Nanobody design against a ClpX-type ZB domain-containing protein from Clostridia

Target sequence: MPHCKKCGRPLEPIEIALTKKLINRASTEYMCLTCLSDFFKVSEQLLLDKAEEFRKQGCGLFTSFPQ

Starting nanobody, numbered sequentially along the chain: QVQLVESGGGLVQAGGSLRLSCAASGSTSGIYSMGWYRQAPGKQREVVATSIIFGITNYADSVKGRFTISRDNDKNTVDLQMNNLKPEDTADYYCRAELFRGIFGSEAYWGQGTQVTVSS

The two are predicted to dock like this:
């Protein structure tokens, strides 16, 4: 199970997808939603909203998640 | 390595306008934030405007409604349109870019600055 590289908590697939989309698609290290929110200085809800936008646009990083 | 080059500064009458531009060159692929800061003589450097992810922009209270930041990610440029300039806006203006350094880190790069002088 992947863990947040910064805080160590277990990661959900959407957090892995967000890390790959926003930072580096080839990354093998990931941040949780809270750490991404802090890093980019945006809310967690905005990140989730953007993930849904990416999924609707057909981005493969986000198309394998339960709805 | 990233180099930032500012342009567009100069002398302008109060009430006038200037447009500053900053171009990033070098290893720019990790830039996620660009912005403008300023420093007046004898004062600390302060944020003027920033452009962060998703097109979100932030402004210092003292410039809201007068200044507009715009960013072109294809050209790696950030511009600052400054309208209704006041003598208090006189400062050296610096471009700043933030880049990823691995997943945990970021680096900031600064331009050398461009002087804006607003005469009354």
């Amino acid at each position: 199970m992947p863990h947040c590289k910064k805080c160590g908590r277990p990661l959900e697939p959407i957090e892995i997808a967000l890390t790959k989309k926003l930072i580096n698609r080839a990354s093998t290290e990931y941040m949780c939603l809270t750490c991404l929110s802090d890093f980019f200085k945006v809310s967690e809800q905005l990140l989730l909203d953007k993930a849904e936008e990416f999924r609707k646009q057909g981005c493969g990083l986000f198309t394998s998640f339960p709805q | 390595q990233v180099q930032l080059v500012e342009s567009g500064g100069g002398l302008v009458q109060a009430g006038g306008s200037l447009r500053l531009s900053c171009a990033a060159s070098g290893s720019t692929s990790g830039i996620y934030s660009m912005g403008w800061y300023r420093q007046a003589p004898g004062k600390q450097r302060e944020v003027v405007a920033t452009s962060i992810i998703f097109g979100i922009t932030n402004y210092a209270d003292s410039v809201k409604g007068r200044f507009t930041i715009s960013r072109d990610n294809d050209k790696n440029t950030v511009d600052l349109q400054m309208n209704n300039l006041k003598p208090e806006d006189t400062a050296d203006y610096y471009c700043r870019a933030e880049l990823f350094r691995g997943i945990f880190g970021s680096e900031a790069y600064w331009g050398q600055g461009t002087q804006v002088t607003v005469s009354s």

All structures and binding changes here are computed predictions, and none is confirmed by measurement.

1. Q: Which is predicted to bind more tightly, the starting nanobody or a design changing its phenylalanine 100 to arginine and isoleucine 103 to leucine? A: The starting nanobody, which remains the current lead. In its CDR3 loop, Phe100 packs against target Ile23, Phe39 and Phe40, and Ile103 against target Thr19 and Glu29. The variant cannot be placed reliably. Charged arginine probably suits that hydrophobic patch poorly, though either mutation could be responsible.

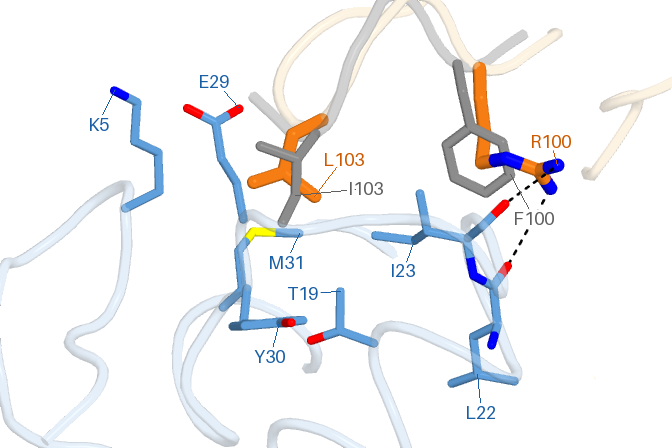
Binder Leu103 and Arg100 with target Thr19, Ile23 and Glu29, showing old side chains in gray, new ones in orange and the target in blue. Here and below, any dashes link polar atoms that lie close in one sampled model; a bond that most other predictions lack is treated as absent in the text.

2. Q: Does predicted affinity rise or fall on changing isoleucine 56 to phenylalanine, isoleucine 103 to glutamate and phenylalanine 104 to methionine? A: It falls. In the current lead, Ile56 in CDR2 grazes target Val42 and Leu46, while Phe104 rests against target Lys5 and Lys6. With no dependable model of the new complex, contacts cannot explain the loss.

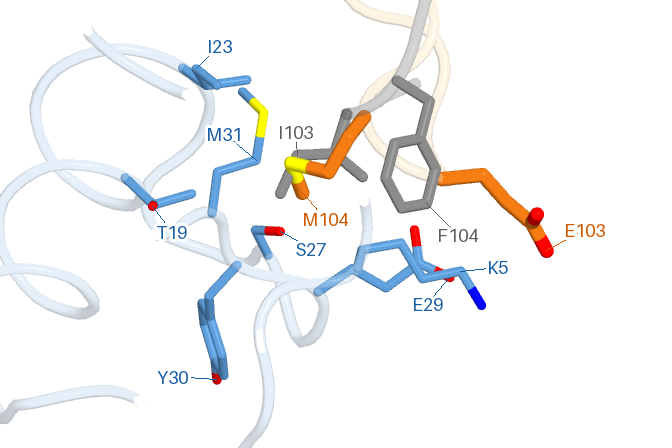
Binder Met104 and Glu103 with target Lys5, Thr19 and Glu29.

3. Q: Is changing tyrosine 32 to leucine and phenylalanine 104 to isoleucine expected to increase affinity? A: No, a decrease is expected. Tyr32 in CDR1 lies against target Phe39 and Phe40. Both mutations replace contacting rings with branched side chains, which may fit less well, but the variant's placement is uncertain.

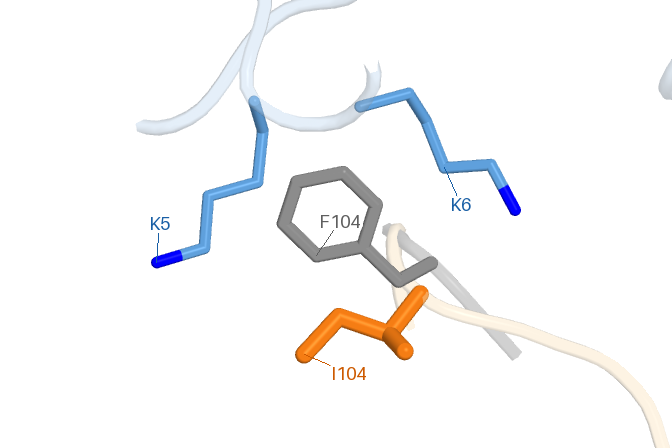
Binder Ile104 with target Lys5 and Lys6.

4. Q: What follows from changing isoleucine 56 to phenylalanine and isoleucine 103 to glutamate? A: Predicted binding strengthens, and this becomes the current lead. The larger Phe56 packs against target Val42, Leu46, Leu47 and Lys50. Glu103 hydrogen-bonds to target Asn24 and Ser27, despite the like charge of target Glu29 nearby. CDR2 also shifts, with Ile52 replacing Ile53 against target Phe40. Either mutation could supply the gain. Design 2 differs only by Met104, so methionine is unfavorable in that setting.

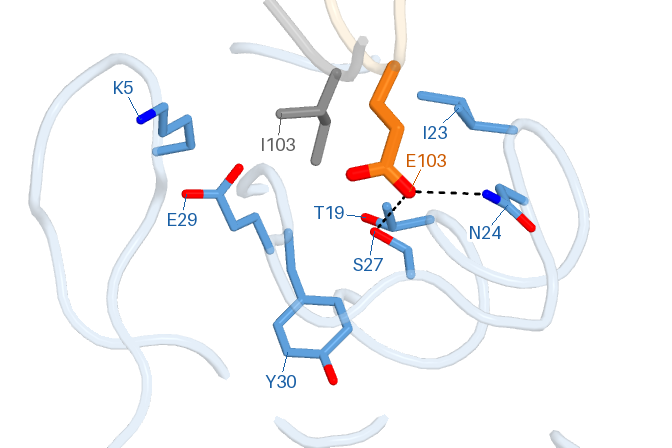
Binder Glu103 with target Asn24, Ser27 and Glu29.

5. Q: Briefly, what is the expected effect of changing the binder's phenylalanine 54 to tyrosine and phenylalanine 100 to methionine? A: Diminished binding. In the current lead, binder Phe54 contacts target Lys21, Leu22 and Phe54, and its backbone hydrogen-bonds to target Lys50. No trustworthy arrangement emerges for the variant. The added hydroxyl or the lost ring at 100 may disturb hydrophobic packing.

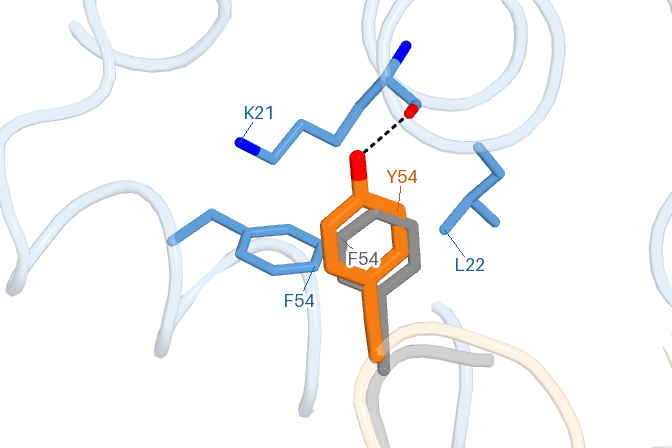
Binder Tyr54 with target Lys21, Leu22 and Phe54.

6. Q: Which is predicted to bind more tightly, the current lead or a design changing isoleucine 53 to leucine and glycine 55 to leucine? A: The new design, which takes the lead. Leu53 packs against target Leu22 and Phe40, which isoleucine only brushes. Leu55 reaches target Phe54, where glycine makes no lasting contact. This added hydrophobic packing apparently outweighs binder Phe54 losing its hydrogen bond and its contacts with target Lys21 and Leu22.

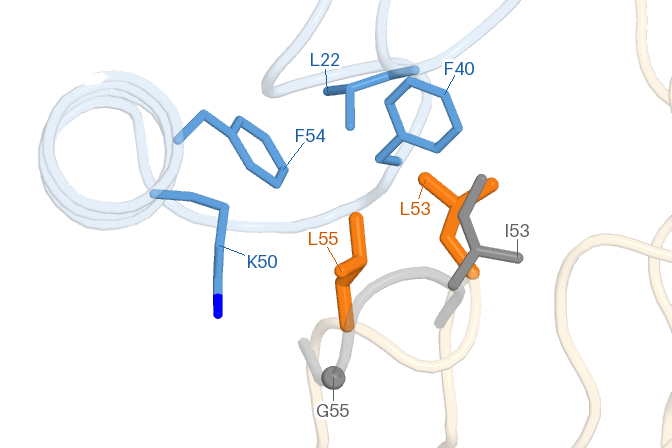
Binder Leu53 and Leu55 with target Leu22, Phe40 and Phe54.

7. Q: Does changing isoleucine 52 to valine and serine 106 to isoleucine raise or lower predicted affinity? A: It lowers it. Binder residue 52 still touches target Phe40, and residue 106 still touches target Phe39, so the contacts leave this loss unexplained.

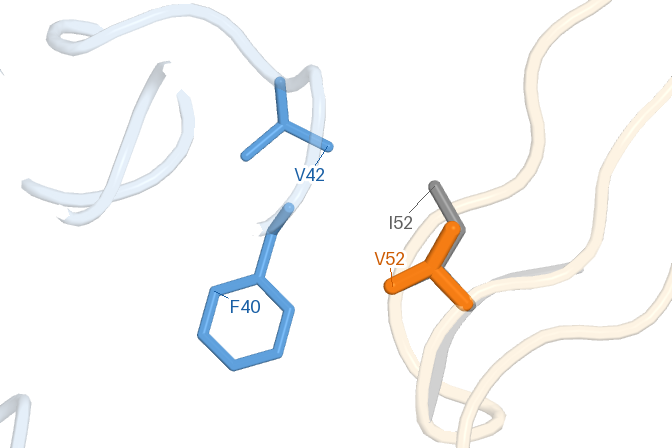
Binder Val52 with target Phe40 and Val42.

8. Q: Is changing tyrosine 32 to histidine and phenylalanine 56 to leucine expected to increase affinity? A: No, a large decrease is expected. His32 keeps tyrosine's partners, but Leu56 loses target Val42 and Leu47, retaining only Leu46 and Lys50. Binder Phe100 also leaves target Phe40. Hydrogen bonds gained by Glu103 do not compensate. Leucine may be too small at 56, although its effect is not isolated.

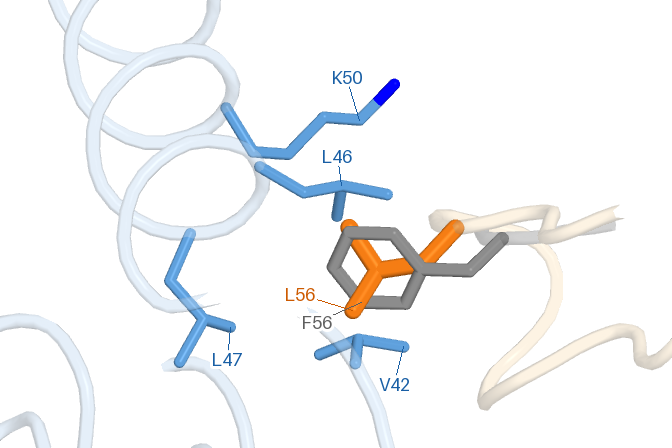
Binder Leu56 with target Val42, Leu46, Leu47 and Lys50.

9. Q: What follows from changing tyrosine 32 to histidine and phenylalanine 104 to methionine? A: Predicted binding strengthens, and both mutations are kept. His32 touches target Phe40 but not Phe39. Met104 retains target Ile23 and Met31 from the broader patch that phenylalanine covers in the current lead, while binder Ile52 gains target Val42. These mostly reduced contacts do not explain the gain. Given design 2, methionine's value seems to depend on the surrounding sequence.

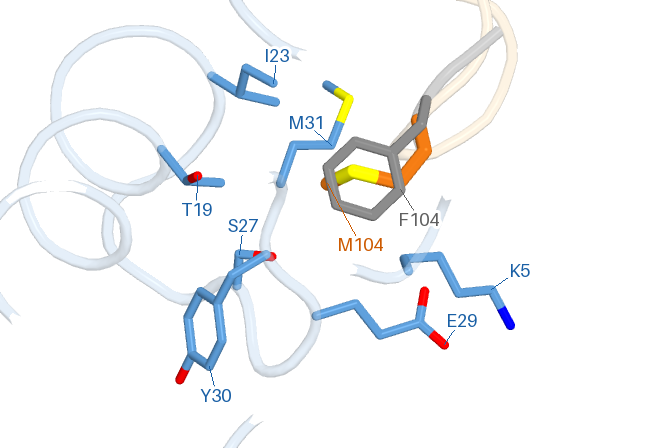
Binder Met104 with target Ile23, Tyr30 and Met31.

10. Q: In short, what is expected from changing isoleucine 52 to proline and serine 106 to aspartate? A: Much weaker binding. The current lead sets Ile52 against target Phe40 and Val42, and Ser106 against target Phe39. The variant has no reliable placement. Proline may distort CDR2, and aspartate may be costly beside an aromatic ring.

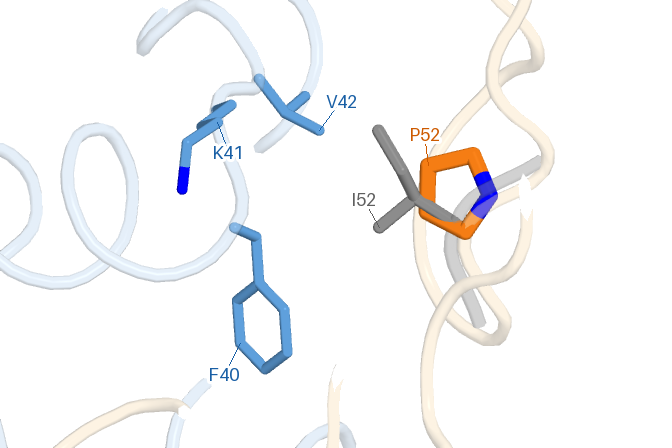
Binder Pro52, overlaid on the earlier design's pose, with target Phe40 and Val42.

11. Q: Which is predicted to bind more tightly, the current lead or a design changing isoleucine 52 to leucine and leucine 53 to valine? A: The current lead, by a wide margin. Its residues 52 and 53 both meet target Phe40, flanked by target Val42 and Leu22. The variant's position is uncertain. Both replacements are hydrophobic, which suggests that branching and reach also matter here.

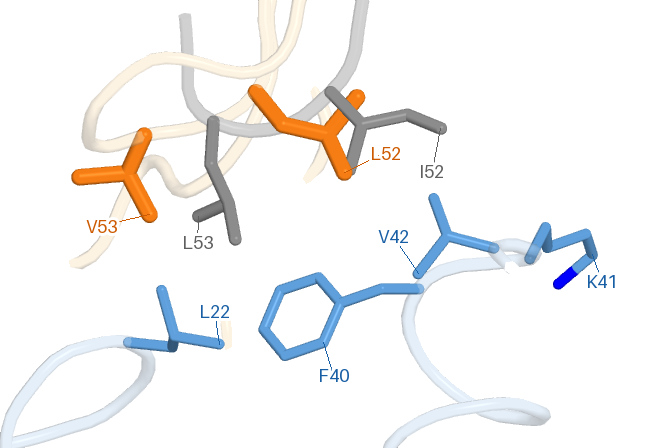
Binder Leu52 and Val53 with target Leu22, Phe40 and Val42.

12. Q: Does predicted affinity rise or fall on changing histidine 32 to threonine and phenylalanine 100 to arginine? A: It falls sharply, and no credible complex emerges. Both mutations remove rings that rest on target Phe40. Arg100 also appears in design 1, strengthening the suspicion that this hydrophobic site disfavors charge.

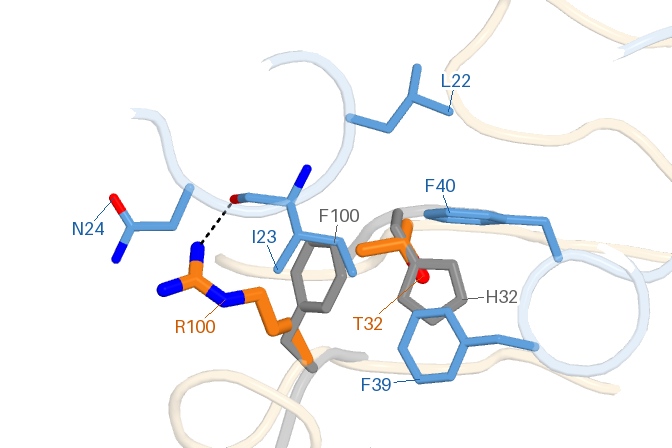
Binder Arg100 and Thr32 with target Ile23, Phe39 and Phe40.

13. Q: Is changing isoleucine 52 to valine, leucine 99 to glutamine and glycine 105 to threonine expected to increase affinity? A: Yes, an increase is expected, and all three enter the current lead. Val52 keeps target Phe40 and Val42. As before, binder residue 99 makes no lasting contact and 105 only skims target Phe39. Binder Met104 trades target Ile23 for Tyr30. A change in CDR3 shape is possible, but the contacts identify no cause, and Val52 also occurs in the weaker-scoring design 7.

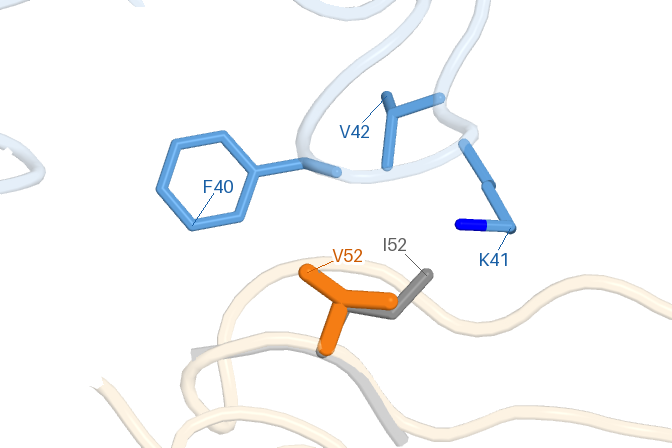
Binder Val52 with target Phe40 and Val42.

14. Q: What follows from changing valine 52 to isoleucine and leucine 55 to isoleucine? A: Predicted binding weakens. Ile52 has the same partners as valine, whereas Ile55 touches target Lys50 instead of target Phe54. Losing that aromatic partner is a plausible cause, though the two mutations are not separated.

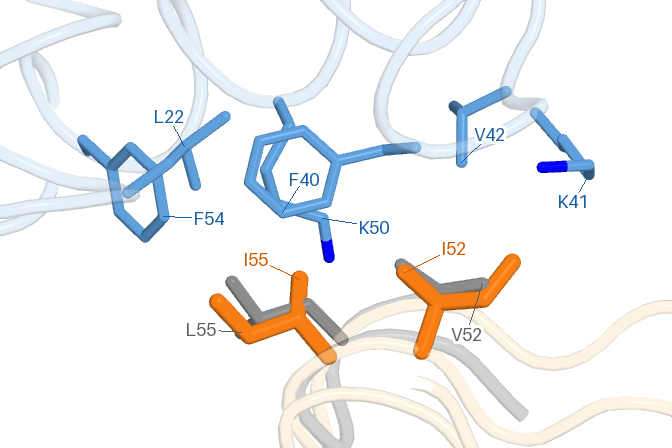
Binder Ile52 and Ile55 with target Phe40, Val42, Lys50 and Phe54.

15. Q: Briefly, what is the expected effect of changing valine 52 to aspartate and glutamate 103 to serine? A: Greatly diminished binding, with no dependable model of the complex. Aspartate brings charge to a site facing target Phe40 and Val42. Serine may be too short to reproduce glutamate's hydrogen bonds to target Asn24 and Ser27.

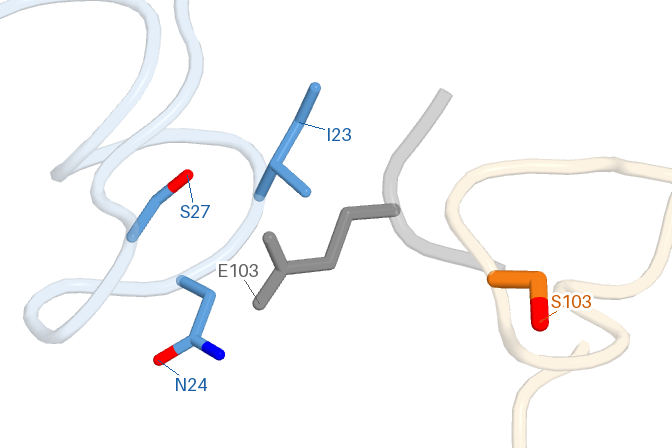
Binder Ser103, overlaid on the earlier design's pose, with target Ile23, Asn24 and Ser27.

16. Q: Which is predicted to bind more tightly, the current lead or a design changing leucine 55 to phenylalanine and serine 106 to glutamate? A: The current lead. Yet Phe55 keeps target Phe54 and adds contact with target Leu22 and a backbone hydrogen bond to target Lys50. Glu106 packs against target Phe39, which serine only grazes, and forms a salt bridge with target Lys41. These gains leave the decline unexplained; strain or the cost of stripping water from glutamate may offset them.

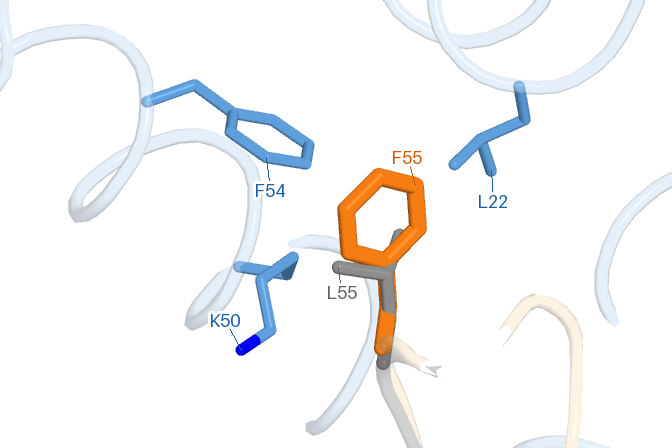
Binder Phe55 with target Leu22, Lys50 and Phe54.

Design 13 is the best overall, predicted to bind far better than the start, with moderate confidence in its interface. Its sequence is: QVQLVESGGGLVQAGGSLRLSCAASGSTSGIHSMGWYRQAPGKQREVVATSVLFLFTNYADSVKGRFTISRDNDKNTVDLQMNNLKPEDTADYYCRAEQFRGEMTSEAYWGQGTQVTVSS

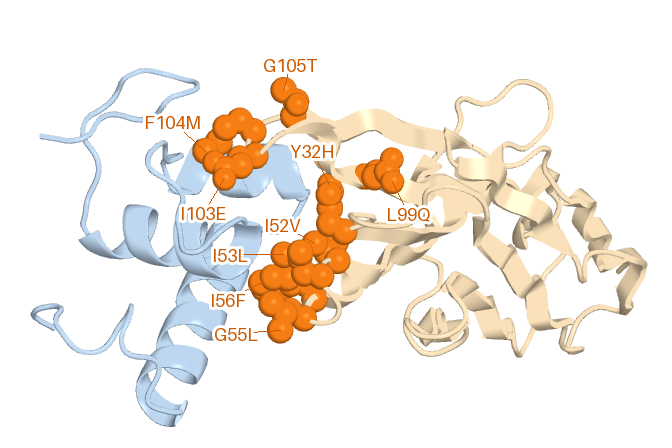
The final complex, with the target pale blue, the binder pale orange and side chains that differ from the start as orange spheres.

The predictions favor hydrophobic packing around target Phe40, supplied by binder His32, Val52, Leu53 and Phe100, the last also covering target Ile23 and Phe39. They favor a large aromatic at binder 56 against target Val42, Leu46, Leu47 and Lys50, and leucine at 55 against target Phe54. Polar partners suit the edges: binder Glu103 hydrogen-bonds to target Asn24 and Ser27, and binder Glu98 pairs with target Lys41, despite binder Arg96 nearby. Binder Met104 lies against target Lys5, Glu29, Tyr30 and Met31, though its benefit appears conditional.

The predictions discourage charge at binder 52 or 100, proline or leucine at 52, smaller side chains at 53, 56 or 103, and replacing Ser106. Every design changes several residues, so these preferences are inferences, and added contacts alone do not ensure stronger predicted binding.